# Fitting a nanobody to an ASCH domain

How does a protein loop get a grip on a surface where oily and charged groups lie side by side? Covering hydrocarbon releases water, but covering a charge or a backbone amide costs energy unless it finds a new partner. That is the problem at this site on an ASCH domain-containing protein from Desulfurella, where a helix and a strand offer leucines and isoleucines among polar neighbours.

The target sequence: MIAKENLKTIICQKAQDLEVGQYLDIRSYKRNRSVLLVRLQDSYRLIENGFRKLDINLDFDGLKAILKIIERIEFPRSHTIRIYKMDNFDETKMNLKRKKL

The starting binder, a 125-residue nanobody: QVQLVESGGGSVQAGGSLRLSCVASGDTFSIYRVGWFRQAPGKEREGVAALLPLVDKTYYADSVKGRFTVSLDNAKNTVYLQMNSLKPEDTALYYCAASTVLFGGFRPASRYDYWGQGTQVTVSA

Here is the predicted structure of the unmutated complex.
Amino acid sequence: MIAKENLKTIICQKAQDLEVGQYLDIRSYKRNRSVLLVRLQDSYRLIENGFRKLDINLDFDGLKAILKIIERIEFPRSHTIRIYKMDNFDETKMNLKRKKL
Amino acid sequence: QVQLVESGGGSVQAGGSLRLSCVASGDTFSIYRVGWFRQAPGKEREGVAALLPLVDKTYYADSVKGRFTVSLDNAKNTVYLQMNSLKPEDTALYYCAASTVLFGGFRPASRYDYWGQGTQVTVSA
């Protein structure tokens, strides 16, 4: 559980510690909105599923740029944000409209 | 496939202004970064400005900061470079470029996937 004021700092720190295939699951306190951040070889995949739907690739500096917007859109009144480090991202369980591997 | 077409180049005297346009067509919804580059004769191509529309961020080279402004017209799929207080040193072939990856910061030309053919800007003393 992370206070909103520290969201960008904590997410950036945890993102740098991810191994390829690991991901962060970032949720509102009520778990009704989510942002997933998947570590790729030289980048990240960010999947936003809340008030907005987004599925994009970005680098670490791009992550820093988008987190301010994500905080405003997905966590506008949240005092506490849930962050879980997960292994083995599985696209087939995410109900995404993309080709499966 | 994305196509980029620049326009708006020309000749102007020092202190003048020009607005360059970069019209994008094709699969434009996959574009997350647009950059402006320039290359003067005998020099390396250098980054001038960049726009990240999704996060409303812009970046500028120090040499143009305060004089150039990059902007987007989503309805026209057009990125503009407004160039004010032009100097002879701004004389170059100007290119727009696009990337399918949301890079932050200023990035070299090699990180861009699509390129226009360029438009010439000439600033006389």

All structures and binding effects here are computed, and none is measured. Numbering is sequential along each chain rather than by an antibody scheme, and every mutation is in the binder. The starting design, our first running best, has no reliably modelled position on the target.

## Trial 1

What does Gly105Leu do in CDR3? It is predicted to be deleterious. Leucine adds hydrophobic surface and restricts the backbone, but neither version docks convincingly, so no contact explains the result.

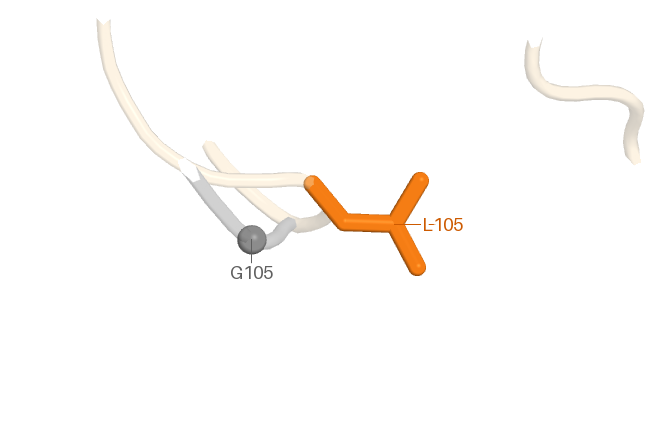
Gly105Leu, with no target residue close enough to draw; close-ups show old side chains in gray, new ones in orange and target residues in blue. Each close-up shows one of several predicted models, with close polar atoms joined by dashes; the description keeps to bonds found in a majority of the models.

## Trial 2

And a positive charge next door, Gly104Lys? Computed binding goes down. Lysine could in principle pair with a target aspartate, but the binder's placement stays too uncertain to show any such pairing.

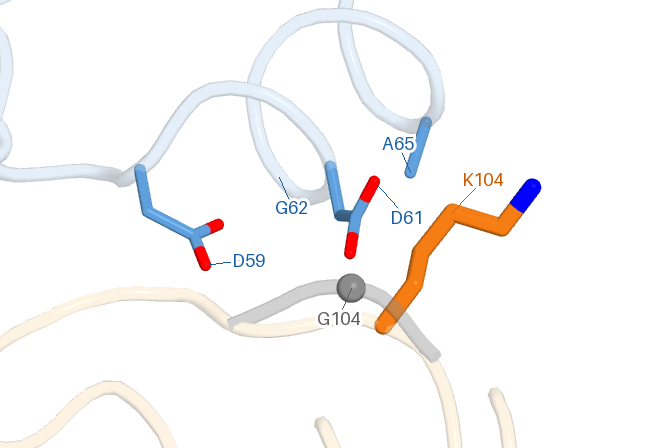
Gly104Lys with target Asp59, Asp61, Gly62 and Ala65.

## Trial 3

How does Leu102Trp, also in CDR3, fare? It is inferior by the score. Tryptophan offers more surface to bury and needs more room; without a dependable pose, we cannot tell whether room is the issue.

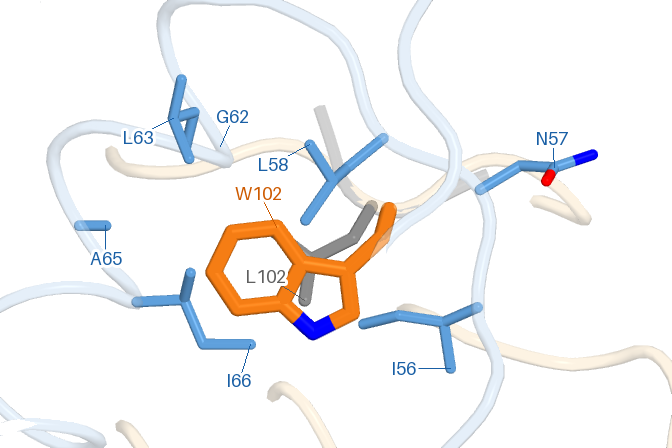
Leu102Trp with target Ile56, Asn57, Leu58 and Ile66 among the residues drawn.

## Trial 4

What about two CDR3 mutations, Gly105Val + Arg107His? The variant is expected to be a weaker binder. It stiffens the loop and removes most of a positive charge, and the docking remains unresolved. Neither mutation can be blamed alone.

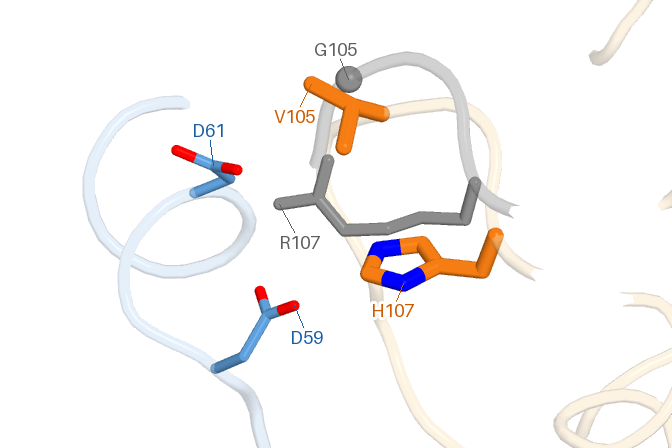
Gly105Val + Arg107His with target Asp59 and Asp61.

## Trial 5

Suppose we add positive charge to both CDR1 and CDR3, with Tyr32Lys + Gly104Arg? The pair is predicted to be deleterious. An aromatic ring and a glycine give way to long, flexible cations, and no trustworthy interface emerges to tell their effects apart.

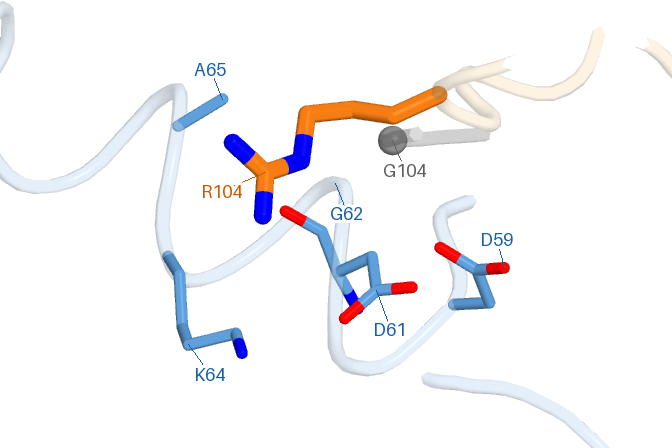
Gly104Arg with target Asp59, Asp61, Gly62, Lys64 and Ala65.

## Trial 6

How do uncharged polar groups compare, in Phe103Tyr + Gly104Gln? Computed binding falls. Both new CDR3 side chains can form hydrogen bonds, but the model settles on no pose that gives them partners.

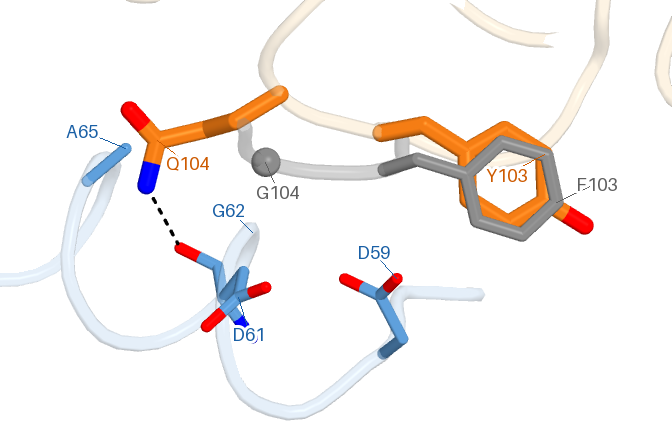
Phe103Tyr + Gly104Gln with target Asp59, Asp61, Gly62 and Ala65.

## Trial 7

What follows from a change of shape alone, Leu102Ile? The design is inferior by the score. Isoleucine moves the branch closer to the backbone, but with placement uncertain before and after, the cause is unknown.

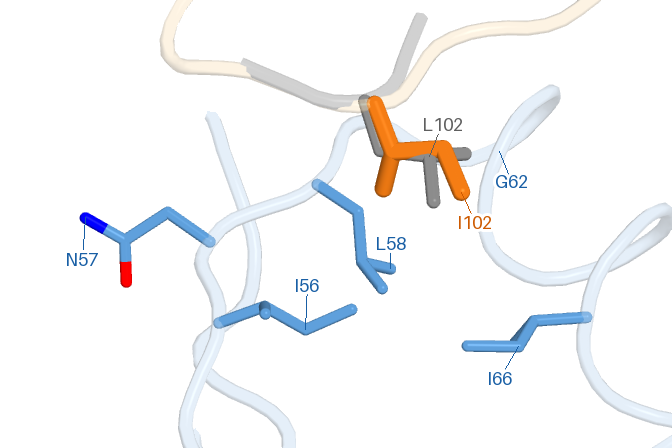
Leu102Ile with target Ile56, Asn57, Leu58, Gly62 and Ile66.

## Trial 8

What if a large ring in CDR2 accompanies the CDR3 lysine, in Val55Trp + Gly104Lys? We get a weaker predicted binder, again without a settled pose. Every variant so far that replaces Gly104 has lost ground, which may mean that the loop benefits from glycine's flexibility.

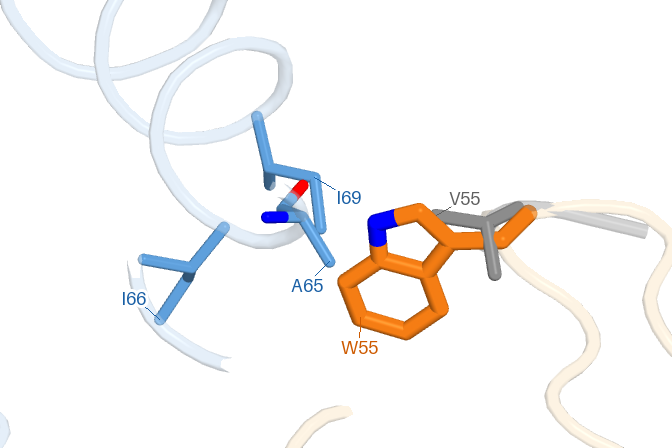
Val55Trp with target Ala65, Ile66 and Ile69, the old binder laid onto the new pose.

## Trial 9

Where does Leu102Asp + Arg107Pro take us? Computed binding goes down. CDR3 becomes more acidic and more constrained, and no reliable contacts are available to interpret. Large, branched and acidic replacements for Leu102 have all fared worse, though this one comes with a second mutation.

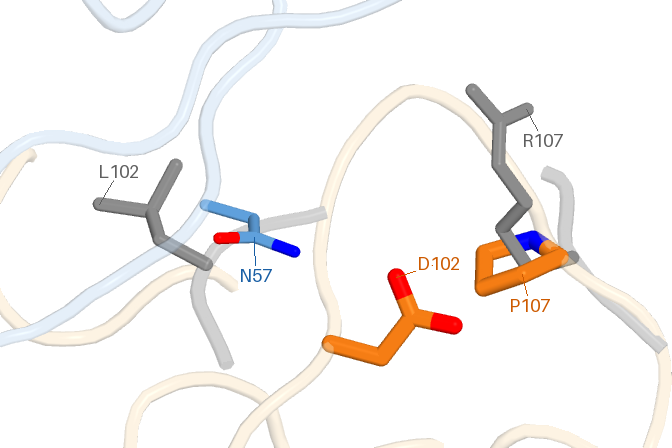
Leu102Asp + Arg107Pro with target Asn57, the old binder laid onto the new pose.

## Trial 10

What is the effect of Leu54Trp in CDR2? It is predicted to be deleterious. A broad, rigid ring replaces a compact aliphatic group, and the binder still finds no definite position. The starting design remains the running best.

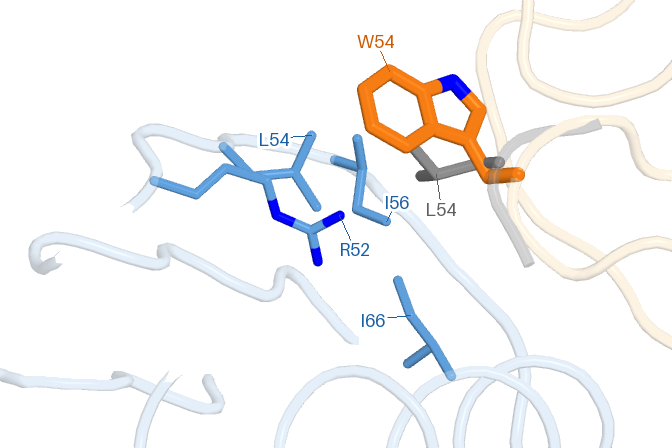
Binder Leu54Trp with target Arg52, Leu54, Ile56 and Ile66.

## Trial 11

What happens with Val34Tyr, at the end of CDR1? It is predicted to be beneficial and becomes the running best. The binder now has an interpretable pose, yet Tyr34 makes no consistent contact with the target. The effect is presumably indirect, perhaps through support for the neighbouring loops.

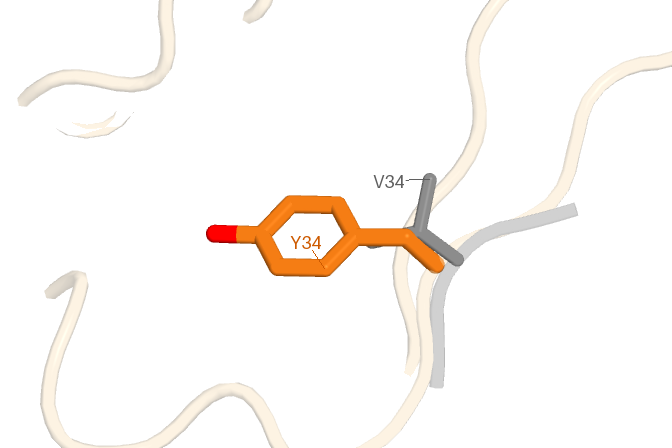
Val34Tyr, with no target residue close enough to draw.

## Trial 12

With Tyr34 in place, how does Leu54Tyr do? It is expected to be a far weaker binder. In the running best, binder Leu54 rests against the target's own Leu54, a pairing of two hydrophobic side chains. With tyrosine, the pose itself becomes uncertain. As with tryptophan, a rigid aromatic ring may fit poorly here, and we keep leucine.

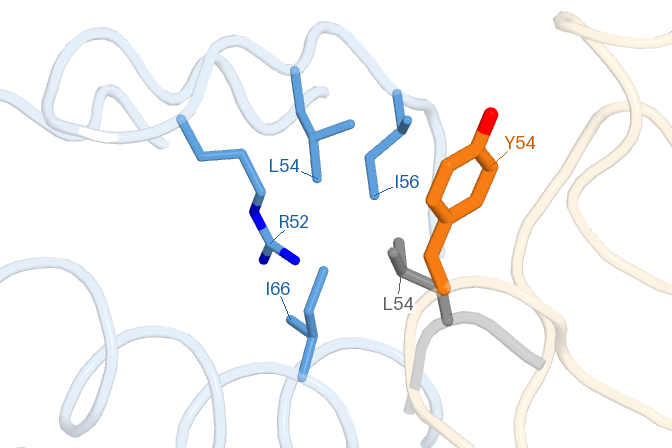
Binder Leu54Tyr with target Arg52, Leu54, Ile56 and Ile66.

## Trial 13

What comes of Pro108Ala + Arg111Glu, late in CDR3? Computed binding goes up, and both mutations are carried forward. Neither position holds a steady contact with the target before or after, but the binder shifts.

In CDR1, Thr28 now meets target Arg52 and Leu54, and Ile31 also reaches target Leu54. In CDR2, binder Leu54 leaves target Leu54, and Val55 leaves target Ala65 and Ile66. Freeing the backbone from proline or reversing a charge could reshape CDR3, but we cannot assign the gain to either.

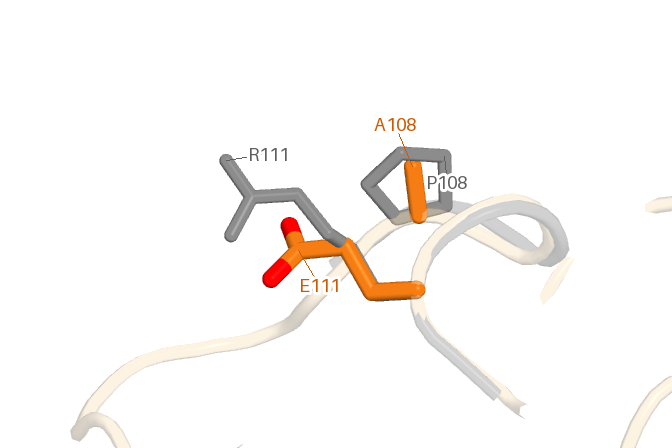
Pro108Ala + Arg111Glu, the old binder laid onto the new pose, with no target residue close enough to draw.

## Trial 14

In this new pose, what does the smaller, polar side chain of Leu54Thr do? It is far inferior by the score. Binder Leu54 now lies against the target helix at Gly62, Ala65 and Ile66, where the small glycine and alanine leave room for a neighbour to come close. Threonine only grazes Ala65, and binder Tyr32 also loses its contact with target Ile56. Threonine is probably too short and polar to cover this patch, so leucine stays.

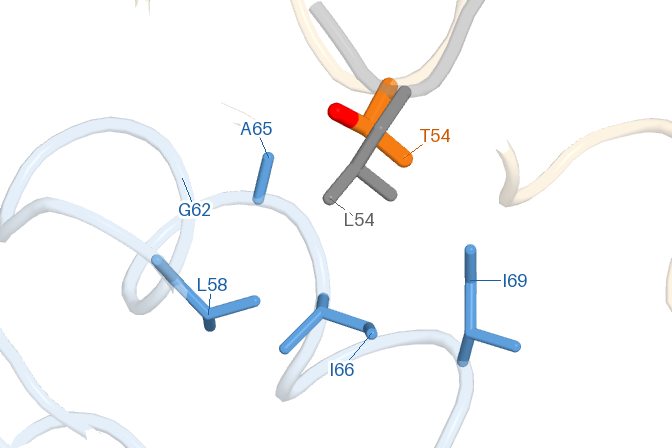
Binder Leu54Thr with target Leu58, Gly62, Ala65, Ile66 and Ile69.

## Trial 15

What should we expect from Thr100Arg in CDR3? It is predicted to be beneficial and joins the running best. Both threonine and arginine lie against target Ile56 and form a backbone-to-backbone hydrogen bond with target Asn57, so the contacts do not explain the gain. Arginine's long hydrocarbon stem might cover the isoleucine better, or its charge might suit nearby target Asp55, but no salt bridge is established.

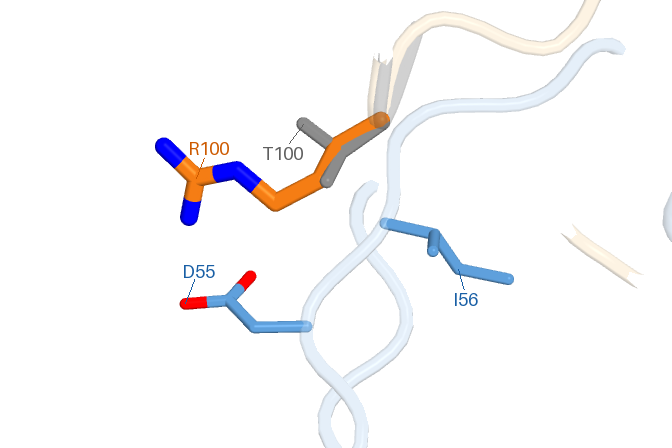
Thr100Arg with target Asp55 and Ile56.

## Trial 16

What if the positive charge moves to CDR1, with Tyr32Lys + Arg100Thr? Computed binding drops steeply. Before the change, Tyr32 covers target Leu54 and Ile56, while Arg100 touches Ile56 and bonds to the Asn57 backbone. Afterwards there is no dependable pose.

Restoring Thr100 gives back the previous gain, but the design from trial 13 docks with that threonine and differs from this variant only at position 32. Lysine therefore accounts for the lost pose, probably because a flexible, charged chain is a poor replacement for a ring on hydrophobic residues. The running best is unchanged.

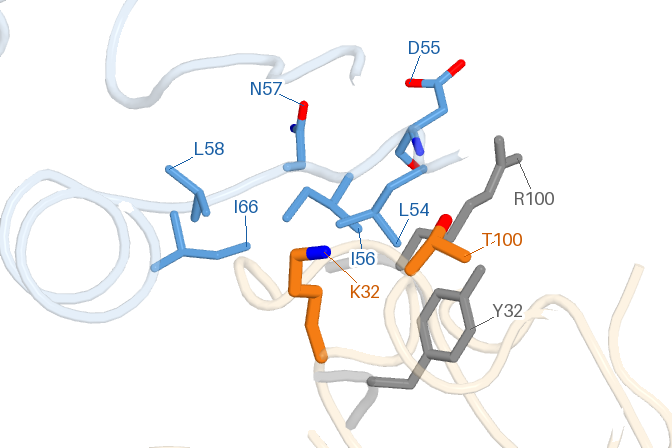
Tyr32Lys + Arg100Thr with target Leu54, Ile56 and Asn57 among the residues drawn, the variant laid onto the earlier design's pose.

## Trial 17

And if both replacements are hydrophobic, as in Tyr32Trp + Leu54Ile? The variant is expected to be a much weaker binder. Where Tyr32 covers target Leu54 and Ile56, tryptophan only brushes Ile56. At binder position 54, isoleucine keeps target Gly62 but loses Ala65 and Ile66. Shape seems to matter as well as hydrophobicity, though the two mutations cannot be judged separately.

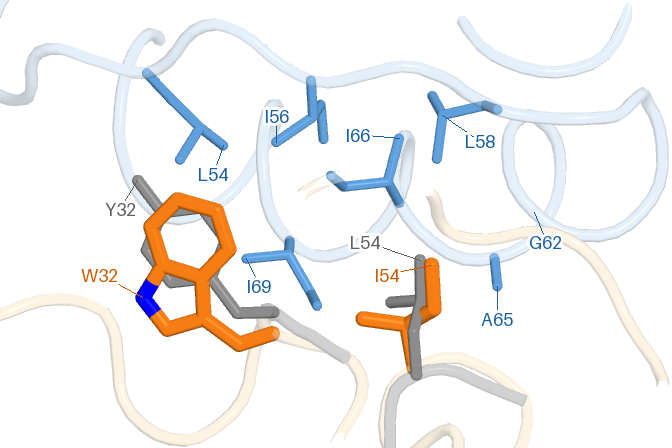
Binder Tyr32Trp + Leu54Ile with target Leu54, Ile56, Gly62, Ala65 and Ile66 among the residues drawn.

## What this target wants

The overall best is the design from trial 15, carrying Val34Tyr + Thr100Arg + Pro108Ala + Arg111Glu. It is far superior to the start by the score, and its predicted interface is moderately confident.

Its sequence: QVQLVESGGGSVQAGGSLRLSCVASGDTFSIYRYGWFRQAPGKEREGVAALLPLVDKTYYADSVKGRFTVSLDNAKNTVYLQMNSLKPEDTALYYCAASRVLFGGFRAASEYDYWGQGTQVTVSA

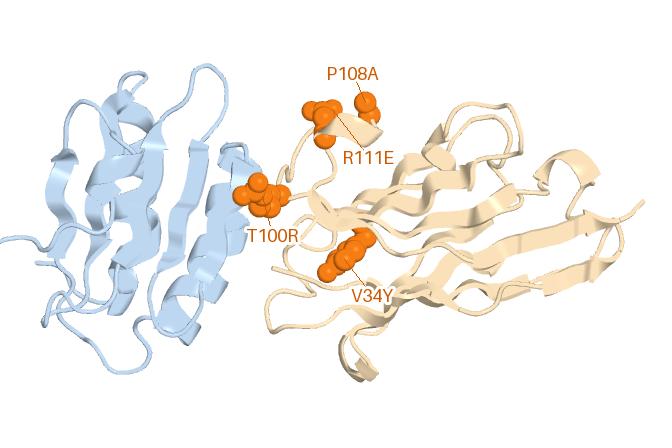
The final complex, with the target in pale blue, the binder in pale orange and side chains that differ from the start as orange spheres.

The predictions favor close hydrophobic packing on the target's strand and helix, with backbone hydrogen bonds along the strand. In CDR1, Thr28, Ile31 and Tyr32 gather around target Leu54, with Ile31 also reaching Ile66 and Tyr32 reaching Ile56. Tyrosine is the preferred residue at 32. In CDR2, position 54 favors leucine, whose reach and shape suit target Gly62, Ala65 and Ile66.

In CDR3, Arg100 and Leu102 both touch target Ile56 and hydrogen-bond through their backbones to Asn57. Position 100 favors arginine over threonine, and 102 favors leucine, which also contacts target Leu58. The ring of Phe103 spans target Ser43, Asn57, Leu58 and Asp59. Away from the contacts, the predictions favor Tyr34 and the pair of Ala108 and Glu111.

They argue against lysine at binder position 32, aromatic rings or threonine at 54, and Trp32 combined with Ile54. Replacing Leu102, Gly104 or Gly105 is also disfavored, though that evidence comes only from designs without a reliable pose.